Researcher: The target is human abasic site processing protein HMCES: CGRTSCHLPRDVLTRACAYQDRRGQQRLPEWRDPDKYCPSYNKSPQSNSPVLLSRLHFEKDADSSERIIAPMRWGLVPSWFKESDPSKLQFNTTNCRSDTVMEKRSFKVPLGKGRRCVVLADGFYEWQRCQGTNQRQPYFIYFPQIKTEKSGSIGAADSPENWEKVWDNWRLLTMAGIFDCWEPPEGGDVLYSYTIITVDSCKGLSDIHHRMPAILDGEEAVSKWLDFGEVSTQEALKLIHPTENITFHAVSSVVNNSRNNTPECLAPV

The starting nanobody, numbered sequentially, is: EVQLVESGGRLVRTGGSLRLSCAASGRTFSTYAMGWFRQAPGKEREVVAAISWSGGITWHADFVKGRFTISRDNAKNTVYLQMNSLKPEDTAVYYCAARSYTLYDSPKEYQYWGQGTQVTVSS

Folding the sequences together gives this model.
């Protein structure tokens, strides 16, 4: 998983993240660093995307079931990194394989500190290798959505009414992530950054790509993954598995260029 | 937290019409998507119709399409179900339910429930 769409305006995104705390109280996640949120139909590694994490990471004695939403850098920068420029990291931390997560120091250490997050997206892109050519067919992959009356078309974004009919009720994709906190050696703000955990693809996606992100399907899974105060690392890792509850459609090659940020990136072809 | 009270259920003849209301009390009715559900004796509760927090998105079950219409009035903290062309099969207790912002077509996704109102359709 190396490309996502996360294009909702902040208010729409925040409403899509409504949840219940452990007492059953309906809440919205509280934003940190909202000015760093950069919505786009075409997000790539090193860009900022919103993640959910427990309030307990920020406030002593907070209810660990309460959620913070914050933009973080895609591509985990370990706390021990010594260079001044995160782009100089010598290994790829865009994804973390579930089968080796407890063997890699860059992931095991923050995971042991309870640094679990939920990575948010409209959906993700994968490129299917075509046999006998160098051509690759991109697909947009997302949770199944409820078909409502007068539904607009995904990617046909000429009017606010059509956009609203598709996206105001969109179920966001929720992927399991690990984050870390890095203090630049020259000073400045702490850098929050994340990796997406991957698993073997479910049968429904296996013809597109052999790996998929670890998807947390439903509020119970999301709550358990986030709540490091009540859910141990061992119990949380049981949530990491493929899911068949996923859908997709082919998209044009417009998405191939990461500078293209238009609804055409995810429009069906 | 929201409390929901349904009203308007009564006995009507086949082919008749009825409007159900669900009054919400508590804060922030405008942040909730709303659904109407029904349960006949010995049957499972099923979704009839749902409407998003703003009223901009609606969904109706196939068995009621063209006959029932969900709507809401956020100024009055009320959601409605207009029921036309009623059939004896529509006889059930009708419940309204709420969840935050977005609608779903499954009862398990709704957190707050009313006590129900009985609709009986005679032949």
């Amino acid at each position: 998983c190396g490309r996502t769409s996360c294009h909702l305006p902040r208010d729409v995104l925040t409403r899509a993240c409504a949840y219940q705390d452990r007492r059953g109280q309906q809440r919205l996640p509280e934003w940190r660093d909202p000015d760093k949120y950069c919505p786009s139909y075409n997000k790539s590694p090193q860009s900022n995307s919103p993640v959910l994490l427990s309030r307990l990471h920020f406030e002593k004695d907070a209810d660990s079931s309460e959620r913070i939403i914050a933009p973080m850098r895609w591509g985990l920068v370990p706390s021990w990194f010594k260079e001044s420029d995160p782009s100089k990291l010598q290994f790829n931390t865009t994804n973390c394989r579930s089968d080796t997560v407890m063997e890699k120091r860059s992931f095991k250490v923050p995971l042991g500190k309870g640094r679990r997050c939920v990575v948010l997206a409209d959906g993700f892109y994968e490129w299917q290798r075509c046999q006998g050519t160098n051509q690759r067919q991109p697909y947009f992959i997302y949770f199944p959505q409820i078909k409502t009356e007068k539904s607009g078309s995904i990617g046909a974004a000429d009017s606010p009414e059509n956009w609203e009919k598709v996206w105001d009720n969109w179920r966001l994709l929720t992927m399991a992530g690990i984050f870390d906190c890095w203090e630049p050696p020259e000073g400045g703000d702490v850098l929050y950054s994340y990796t997406i955990i991957t698993v073997d693809s479910c049968k429904g996606l296996s013809d597109i790509h052999h790996r998929m992100p670890a998807i947390l399907d439903g509020e119970e899974a999301v709550s358990k993954w986030l709540d490091f105060g009540e859910v141990s690392t061992q119990e949380a890792l049981k949530l990491i598995h493929p899911t068949e509850n996923i859908t997709f459609h082919a998209v044009s090659s417009v998405v191939n260029n990461s500078r293209n940020n238009t609804p055409e990136c995810l429009a069906p072809v | 937290e929201v409390q929901l009270v349904e009203s308007g259920g009564r006995l009507v003849r086949t082919g008749g019409s009825l409007r159900l209301s669900c009054a919400a009390s508590g804060r922030t009715f405008s942040t909730y998507a709303m659904g109407w559900f029904r349960q006949a004796p010995g049957k499972e509760r099923e979704v009839v119709a749902a409407i998003s927090w703003s009223g901009g998105i609606t969904w109706h079950a196939d068995f009621v399409k063209g006959r029932f219409t969900i709507s809401r009035d956020n100024a009055k903290n009320t959601v409605y179900l207009q029921m036309n062309s009623l059939k004896p099969e529509d006889t059930a207790v009708y419940y309204c339910a709420a969840r935050s912002y977005t609608l779903y077509d499954s009862p398990k996704e709704y957190q707050y429930w009313g006590q129900g109102t009985q609709v009986t359709v005679s032949s």

Modeller: Every structure and binding outcome here is computed rather than measured.

Researcher: The first candidate is R27F+T102R+Q111D. Binder R27 has no steady contact, T102 rests on target N169, and Q111 meets target Q20 and Q26. What happens?

Modeller: Predicted affinity is about level, so the start remains our reference, the design to beat. R102 adds hydrogen bonds to the target backbone at A16 and W170, while D111 keeps only Q26. Gains and losses may cancel.

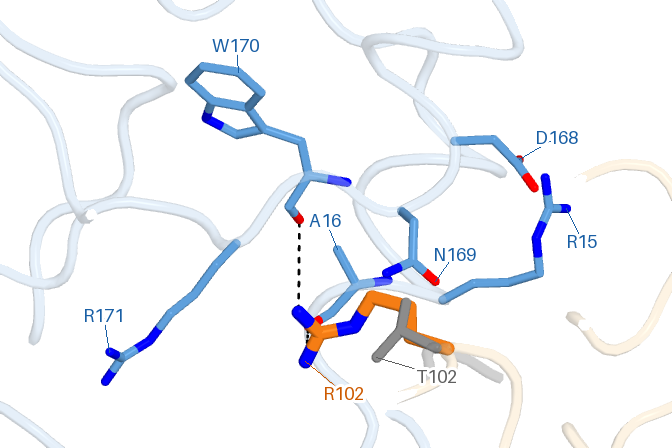
T102R near target A16, N169 and W170, with the old side chain gray, the new orange and target residues blue. In every panel, a dashed line is a polar contact in that particular model; the discussion ignores those that don't recur across predictions.

Researcher: What about S54R+Y104L? S54 grazes target E164 and D168, and Y104 lies against target I146.

Modeller: Predicted affinity falls sharply, and no reliable binding arrangement emerges. Crowding by arginine or loss of the aromatic ring could be responsible.

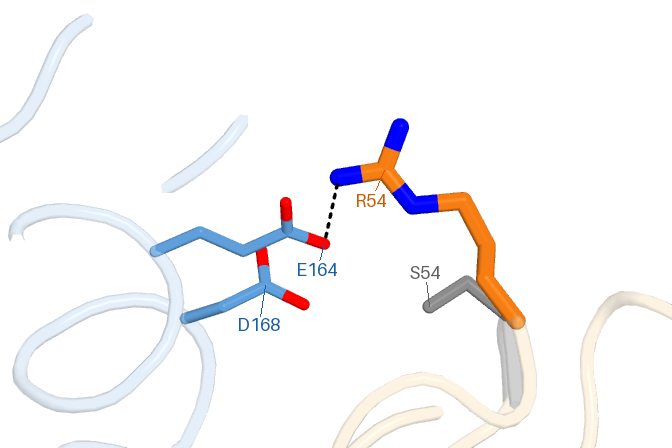
S54R beside target E164 and D168.

Researcher: In S30D+Q111D, S30 has no steady partner, while Q111 touches target Q20 and hydrogen-bonds to Q26.

Modeller: Predicted affinity rises, making this the reference. D30 makes no steady contact and D111 retains just Q20, so the contacts don't explain the gain.

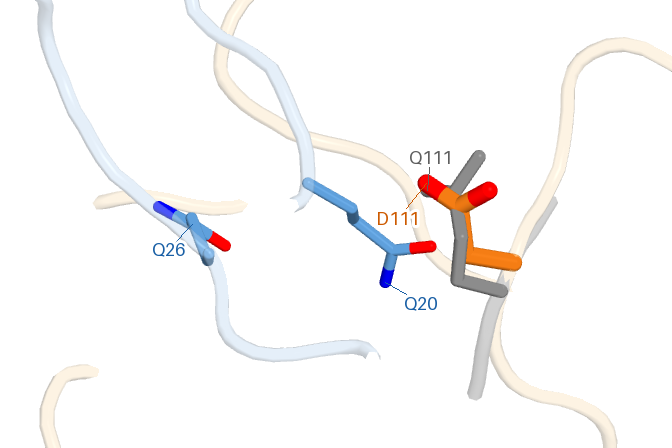
Q111D with target Q20 and Q26.

Researcher: And G55H+D111Q+Y112N? G55's backbone bonds to target S151, D111 touches target Q20, and Y112 skims target G24 and Q26.

Modeller: Predicted affinity falls a long way. Q111 regains its Q26 bond, but H55 loses the S151 bond and binder Y104 leaves target R171. The loop may need glycine's flexibility, though no change is isolated.

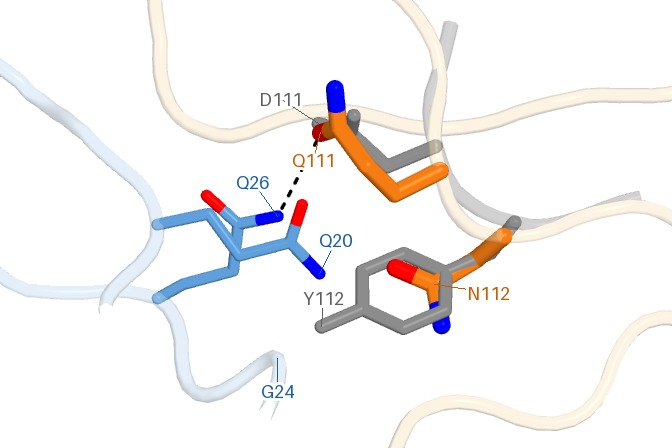
D111Q+Y112N near target Q20, G24 and Q26.

Researcher: Next is I57A+T58K+Y101S+L103H. On the target, I57 contacts T148, K165 and D168; T58 contacts E149 and S151; Y101 contacts R15 and L28; and L103 contacts I146 and N169.

Modeller: There is a steep fall in predicted affinity, and the binder cannot be placed with confidence. Removing so much nonpolar surface at once probably undermines the interface.

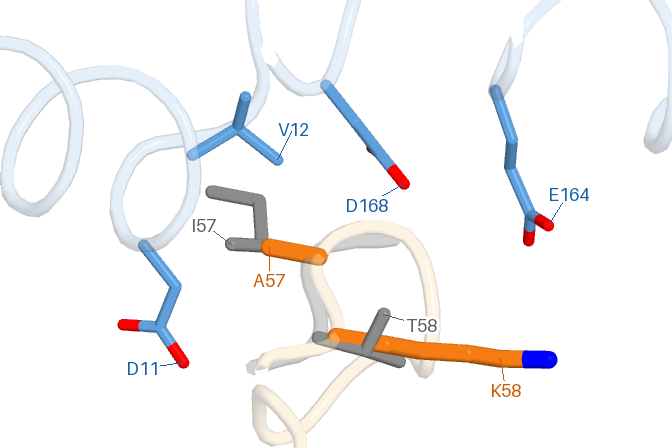
I57A+T58K, with the old binder overlaid on the new pose, near target D11, V12, E164 and D168.

Researcher: How does D30S+S100L fare? D30 has no steady contact, and S100 hydrogen-bonds to target Q26.

Modeller: Predicted affinity falls. L100 lies against target A18 and Q26 without that hydrogen bond. Leucine may fit poorly here, or the reversion at 30 may be the cost.

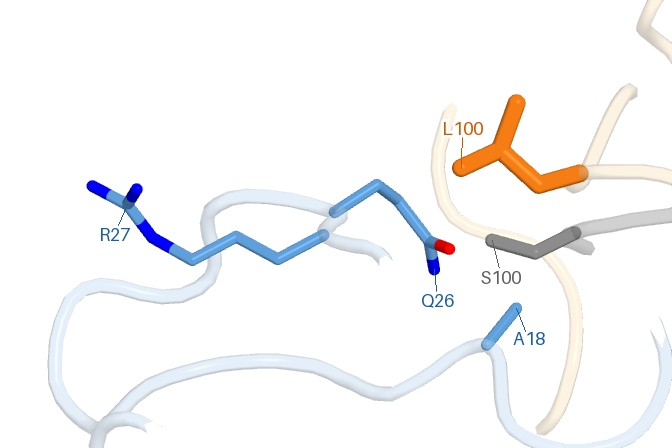
S100L beside target A18 and Q26.

Researcher: R27F+D30S+S100Q+T102Q changes those same positions, plus the noncontacting R27 and T102, which touches target N169.

Modeller: Predicted affinity rises slightly, and all four changes enter the reference. Q100 meets target A18 and Q26. Q102 keeps N169, reaches target A16 and bonds to the backbone of target W170. Glutamine's reach and polar tip plausibly help, but the credit can't be divided.

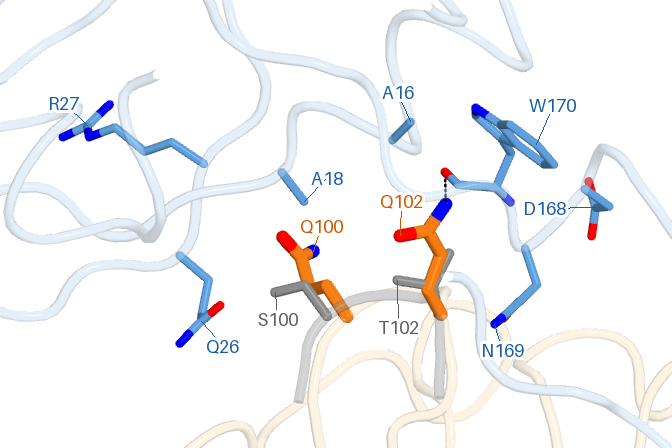
T102Q+S100Q among target A16, A18, Q26, N169 and W170.

Researcher: What of W59Y+L103I+S106R? W59 and L103 both lean on target I146, L103's backbone bonds to target N169, and S106 has no steady partner.

Modeller: A small rise in predicted affinity makes this the reference. Y59 and I103 preserve those contacts, while R106 sits near target R171, another positive charge. Nothing there clearly accounts for the improvement.

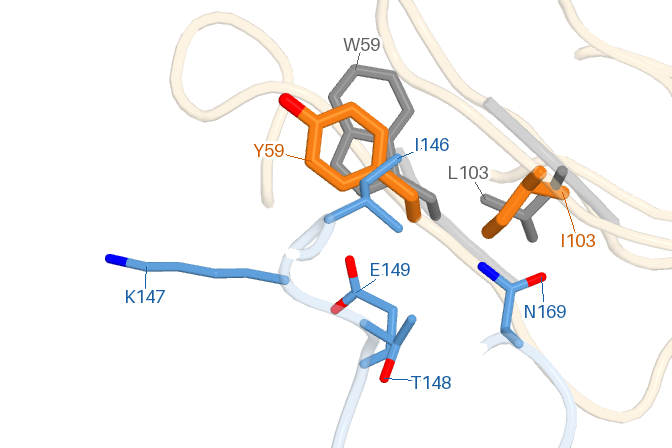
L103I+W59Y around target I146 and N169.

Researcher: And I103F alone, replacing the isoleucine that contacts target I146 and N169?

Modeller: Predicted affinity hardly moves, so the reference keeps I103. The larger ring adds packing against target T148 and N169, but binder Y112 loses target Q26, perhaps offsetting it.

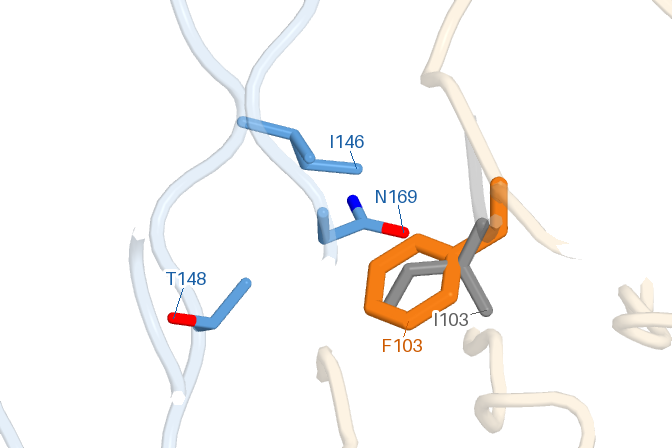
I103F with target I146, T148 and N169.

Researcher: I103F+D105S repeats that change and also replaces D105, which lies against target I146.

Modeller: Predicted affinity rises, and the reference takes both. F103 again covers target I146, T148 and N169, S105 only brushes I146, and binder E109 gains a salt bridge to target R171. Comparison with the previous candidate credits D105S when F103 is present, possibly because it lets the loop settle differently.

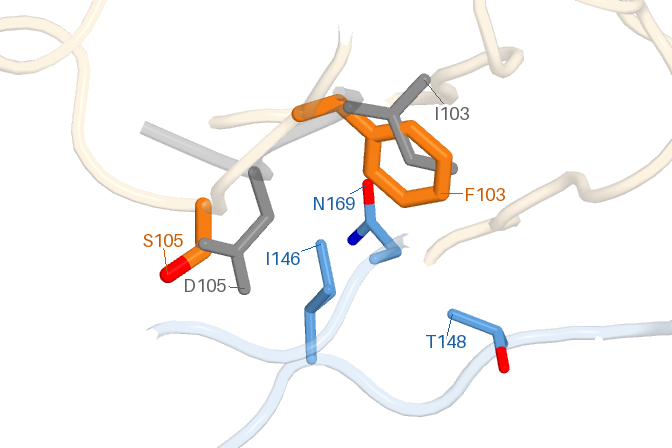
I103F+D105S beside target I146, T148 and N169.

Researcher: What does S105E do, given serine's light contact with target I146?

Modeller: It leaves predicted affinity about the same, and S105 stays. Glutamate also just grazes I146, and the salt bridge to target R171 disappears. Neither that bridge nor removal of negative charge therefore seems sufficient to explain serine's advantage over aspartate.

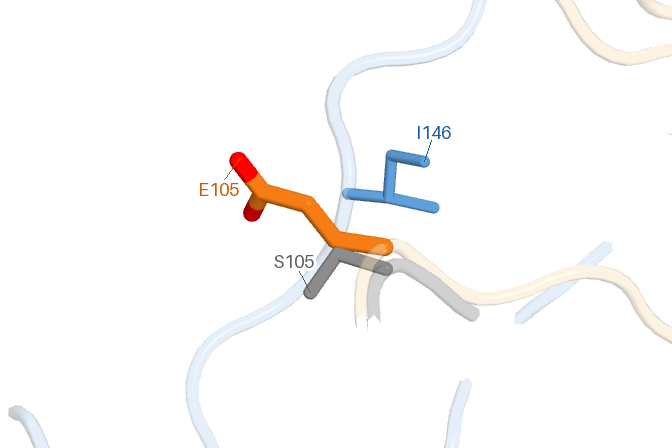
S105E next to target I146.

Researcher: Then F103I, exchanging the ring that covers target I146, T148 and N169?

Modeller: Predicted affinity falls. Isoleucine keeps I146 and the backbone bond to N169 but gives up the wider packing, and binder T58 and H60 lose hydrogen bonds to target E149. Phenylalanine's advantage apparently depends on context, showing with S105 but not with D105.

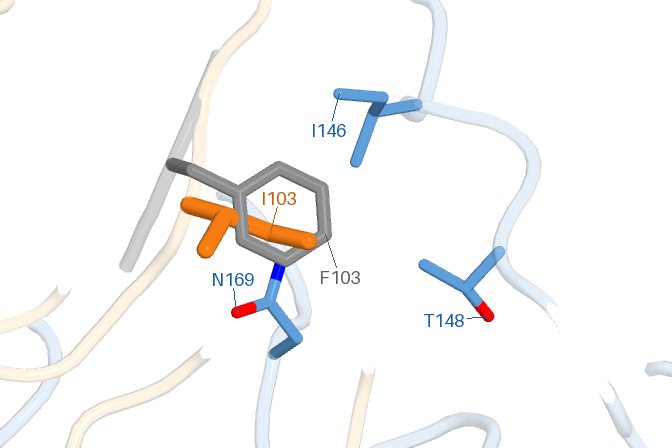
F103I against target I146, T148 and N169.

Researcher: F103M+D111N replaces the same ring, along with the aspartate touching target Q20.

Modeller: Predicted affinity holds roughly steady, as does the reference. M103 keeps its packing and backbone bond with target N169, and N111 hydrogen-bonds to Q20. Long, flexible methionine may substitute for the ring better than branched isoleucine.

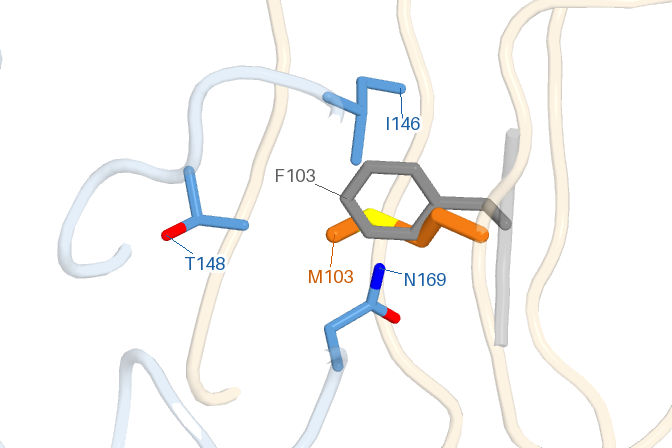
F103M near target I146, T148 and N169.

Researcher: How about Q100P? Q100 rests on target A18 and Q26 and hydrogen-bonds to the latter.

Modeller: Predicted affinity rises, and P100 joins the reference. Proline touches both residues without the hydrogen bond, while binder Y101 loses target L28. With no contact gained, the benefit may come from proline holding the loop in a suitable shape.

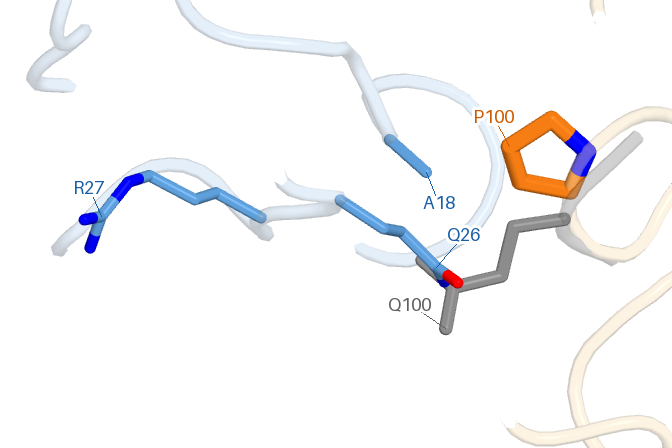
Q100P beside target A18 and Q26.

Researcher: Consider W53E+D111H+Y112D. W53 lies against target R15, while D111 touches target Q20 and Y112 hydrogen-bonds to it.

Modeller: Predicted affinity falls heavily, leaving no dependable pose. Trading two aromatics for acids probably removes useful surface, including tryptophan's broad face against arginine, but any of the three changes could contribute.

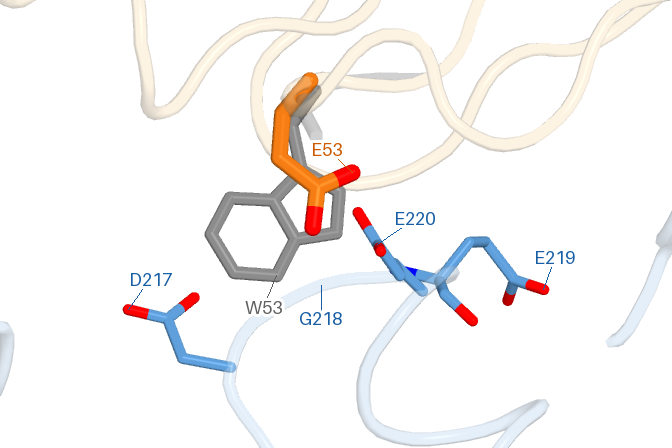
W53E, with the old binder overlaid on the new pose, near target D217, E219 and E220.

Researcher: And E109D+D111N? E109 forms a salt bridge with target R171, close to the acidic target D217, and D111 touches target Q20.

Modeller: Predicted affinity is essentially unchanged, so neither is kept. The shorter D109 has no steady contact, while N111 bonds to Q20. Again the salt bridge looks dispensable.

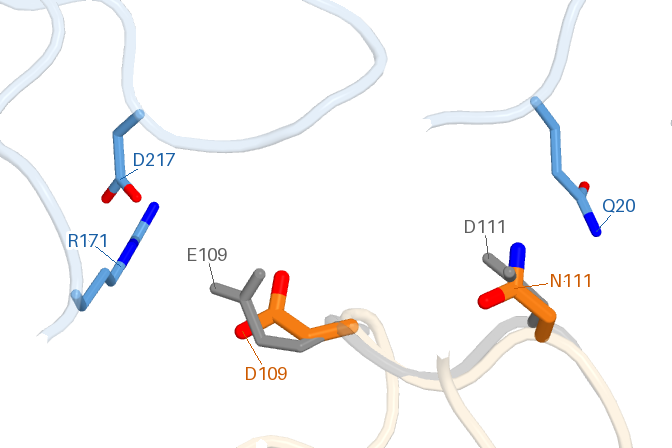
D111N+E109D with target Q20, R171 and D217.

Researcher: What does D111N do alone, at that contact with target Q20?

Modeller: Predicted affinity stays about level, and D111 remains. Asparagine adds a hydrogen bond to Q20, but binder K65 loses its salt bridge to target E149. Acid and amide seem similarly acceptable here.

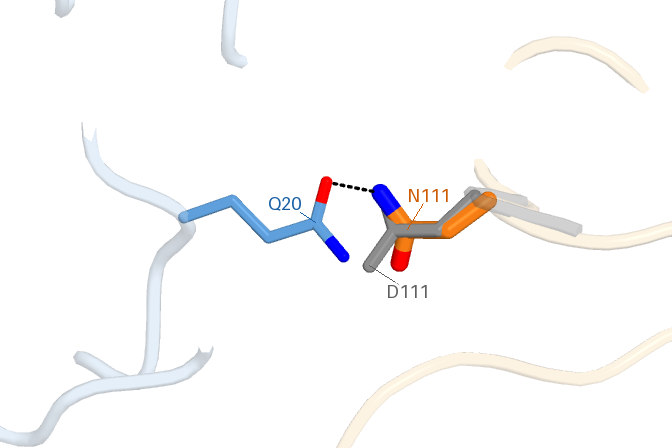
D111N beside target Q20.

Researcher: In F103M+S105E+K108S, F103 covers target I146, T148 and N169, S105 brushes I146, and K108 skims target D217.

Modeller: No real shift in predicted affinity follows, and the reference stands. M103 contacts I146 and N169, E105 leans on I146, and S108 has no steady partner. Methionine again appears to supply enough nonpolar surface.

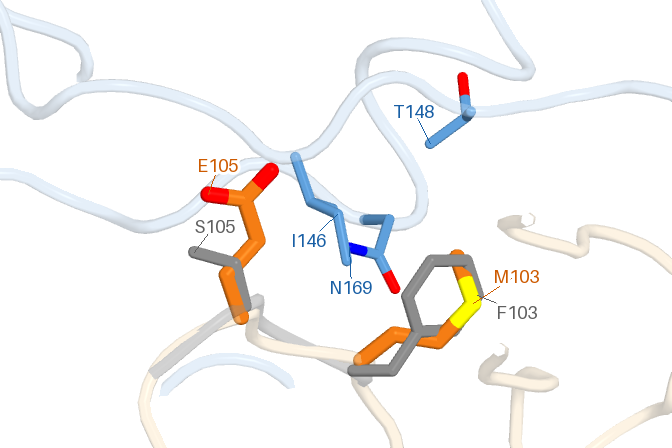
F103M+S105E around target I146, T148 and N169.

Researcher: Which design comes out best overall?

Modeller: The reference carrying R27F+W59Y+S100P+T102Q+L103F+D105S+S106R+Q111D. Its predicted affinity is far above the start's, and its modelled interface is confident: EVQLVESGGRLVRTGGSLRLSCAASGFTFSTYAMGWFRQAPGKEREVVAAISWSGGITYHADFVKGRFTISRDNAKNTVYLQMNSLKPEDTAVYYCAARPYQFYSRPKEYDYWGQGTQVTVSS

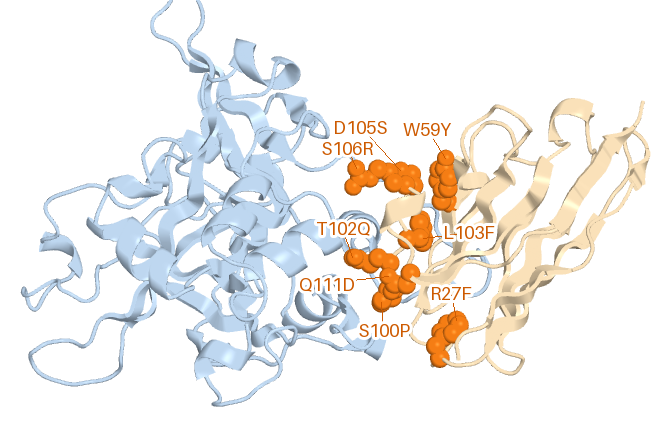
The final complex, with the target pale blue, the binder pale orange and side chains that differ from the start as orange spheres.

Researcher: What does this target want from a binder?

Modeller: In the binder's CDR3 loop, the predictions favor proline at 100 against target A18 and Q26, and phenylalanine at 103 over target I146, T148 and N169, with methionine apparently tolerated. Alongside F103, they prefer serine or glutamate to aspartate at 105. Glutamine at 102 supplies hydrogen bonds to the target backbone, though its contribution is never isolated.

In and beside CDR2, the favored design uses the backbones of G55 and G56 to hold target S151, and polar T58 and H60 to hold target E149. Aromatics provide packing: W53 and Y101 on target R15, Y59 on target I146, and Y104 on target R171.

The predictions disfavor combinations that strip the aromatics at 53, 101, 104 or 112, or put bulk at 54 or 55, although those failures all involve several changes. An added hydrogen bond at 111 or a salt bridge from 109 makes little apparent difference to predicted affinity.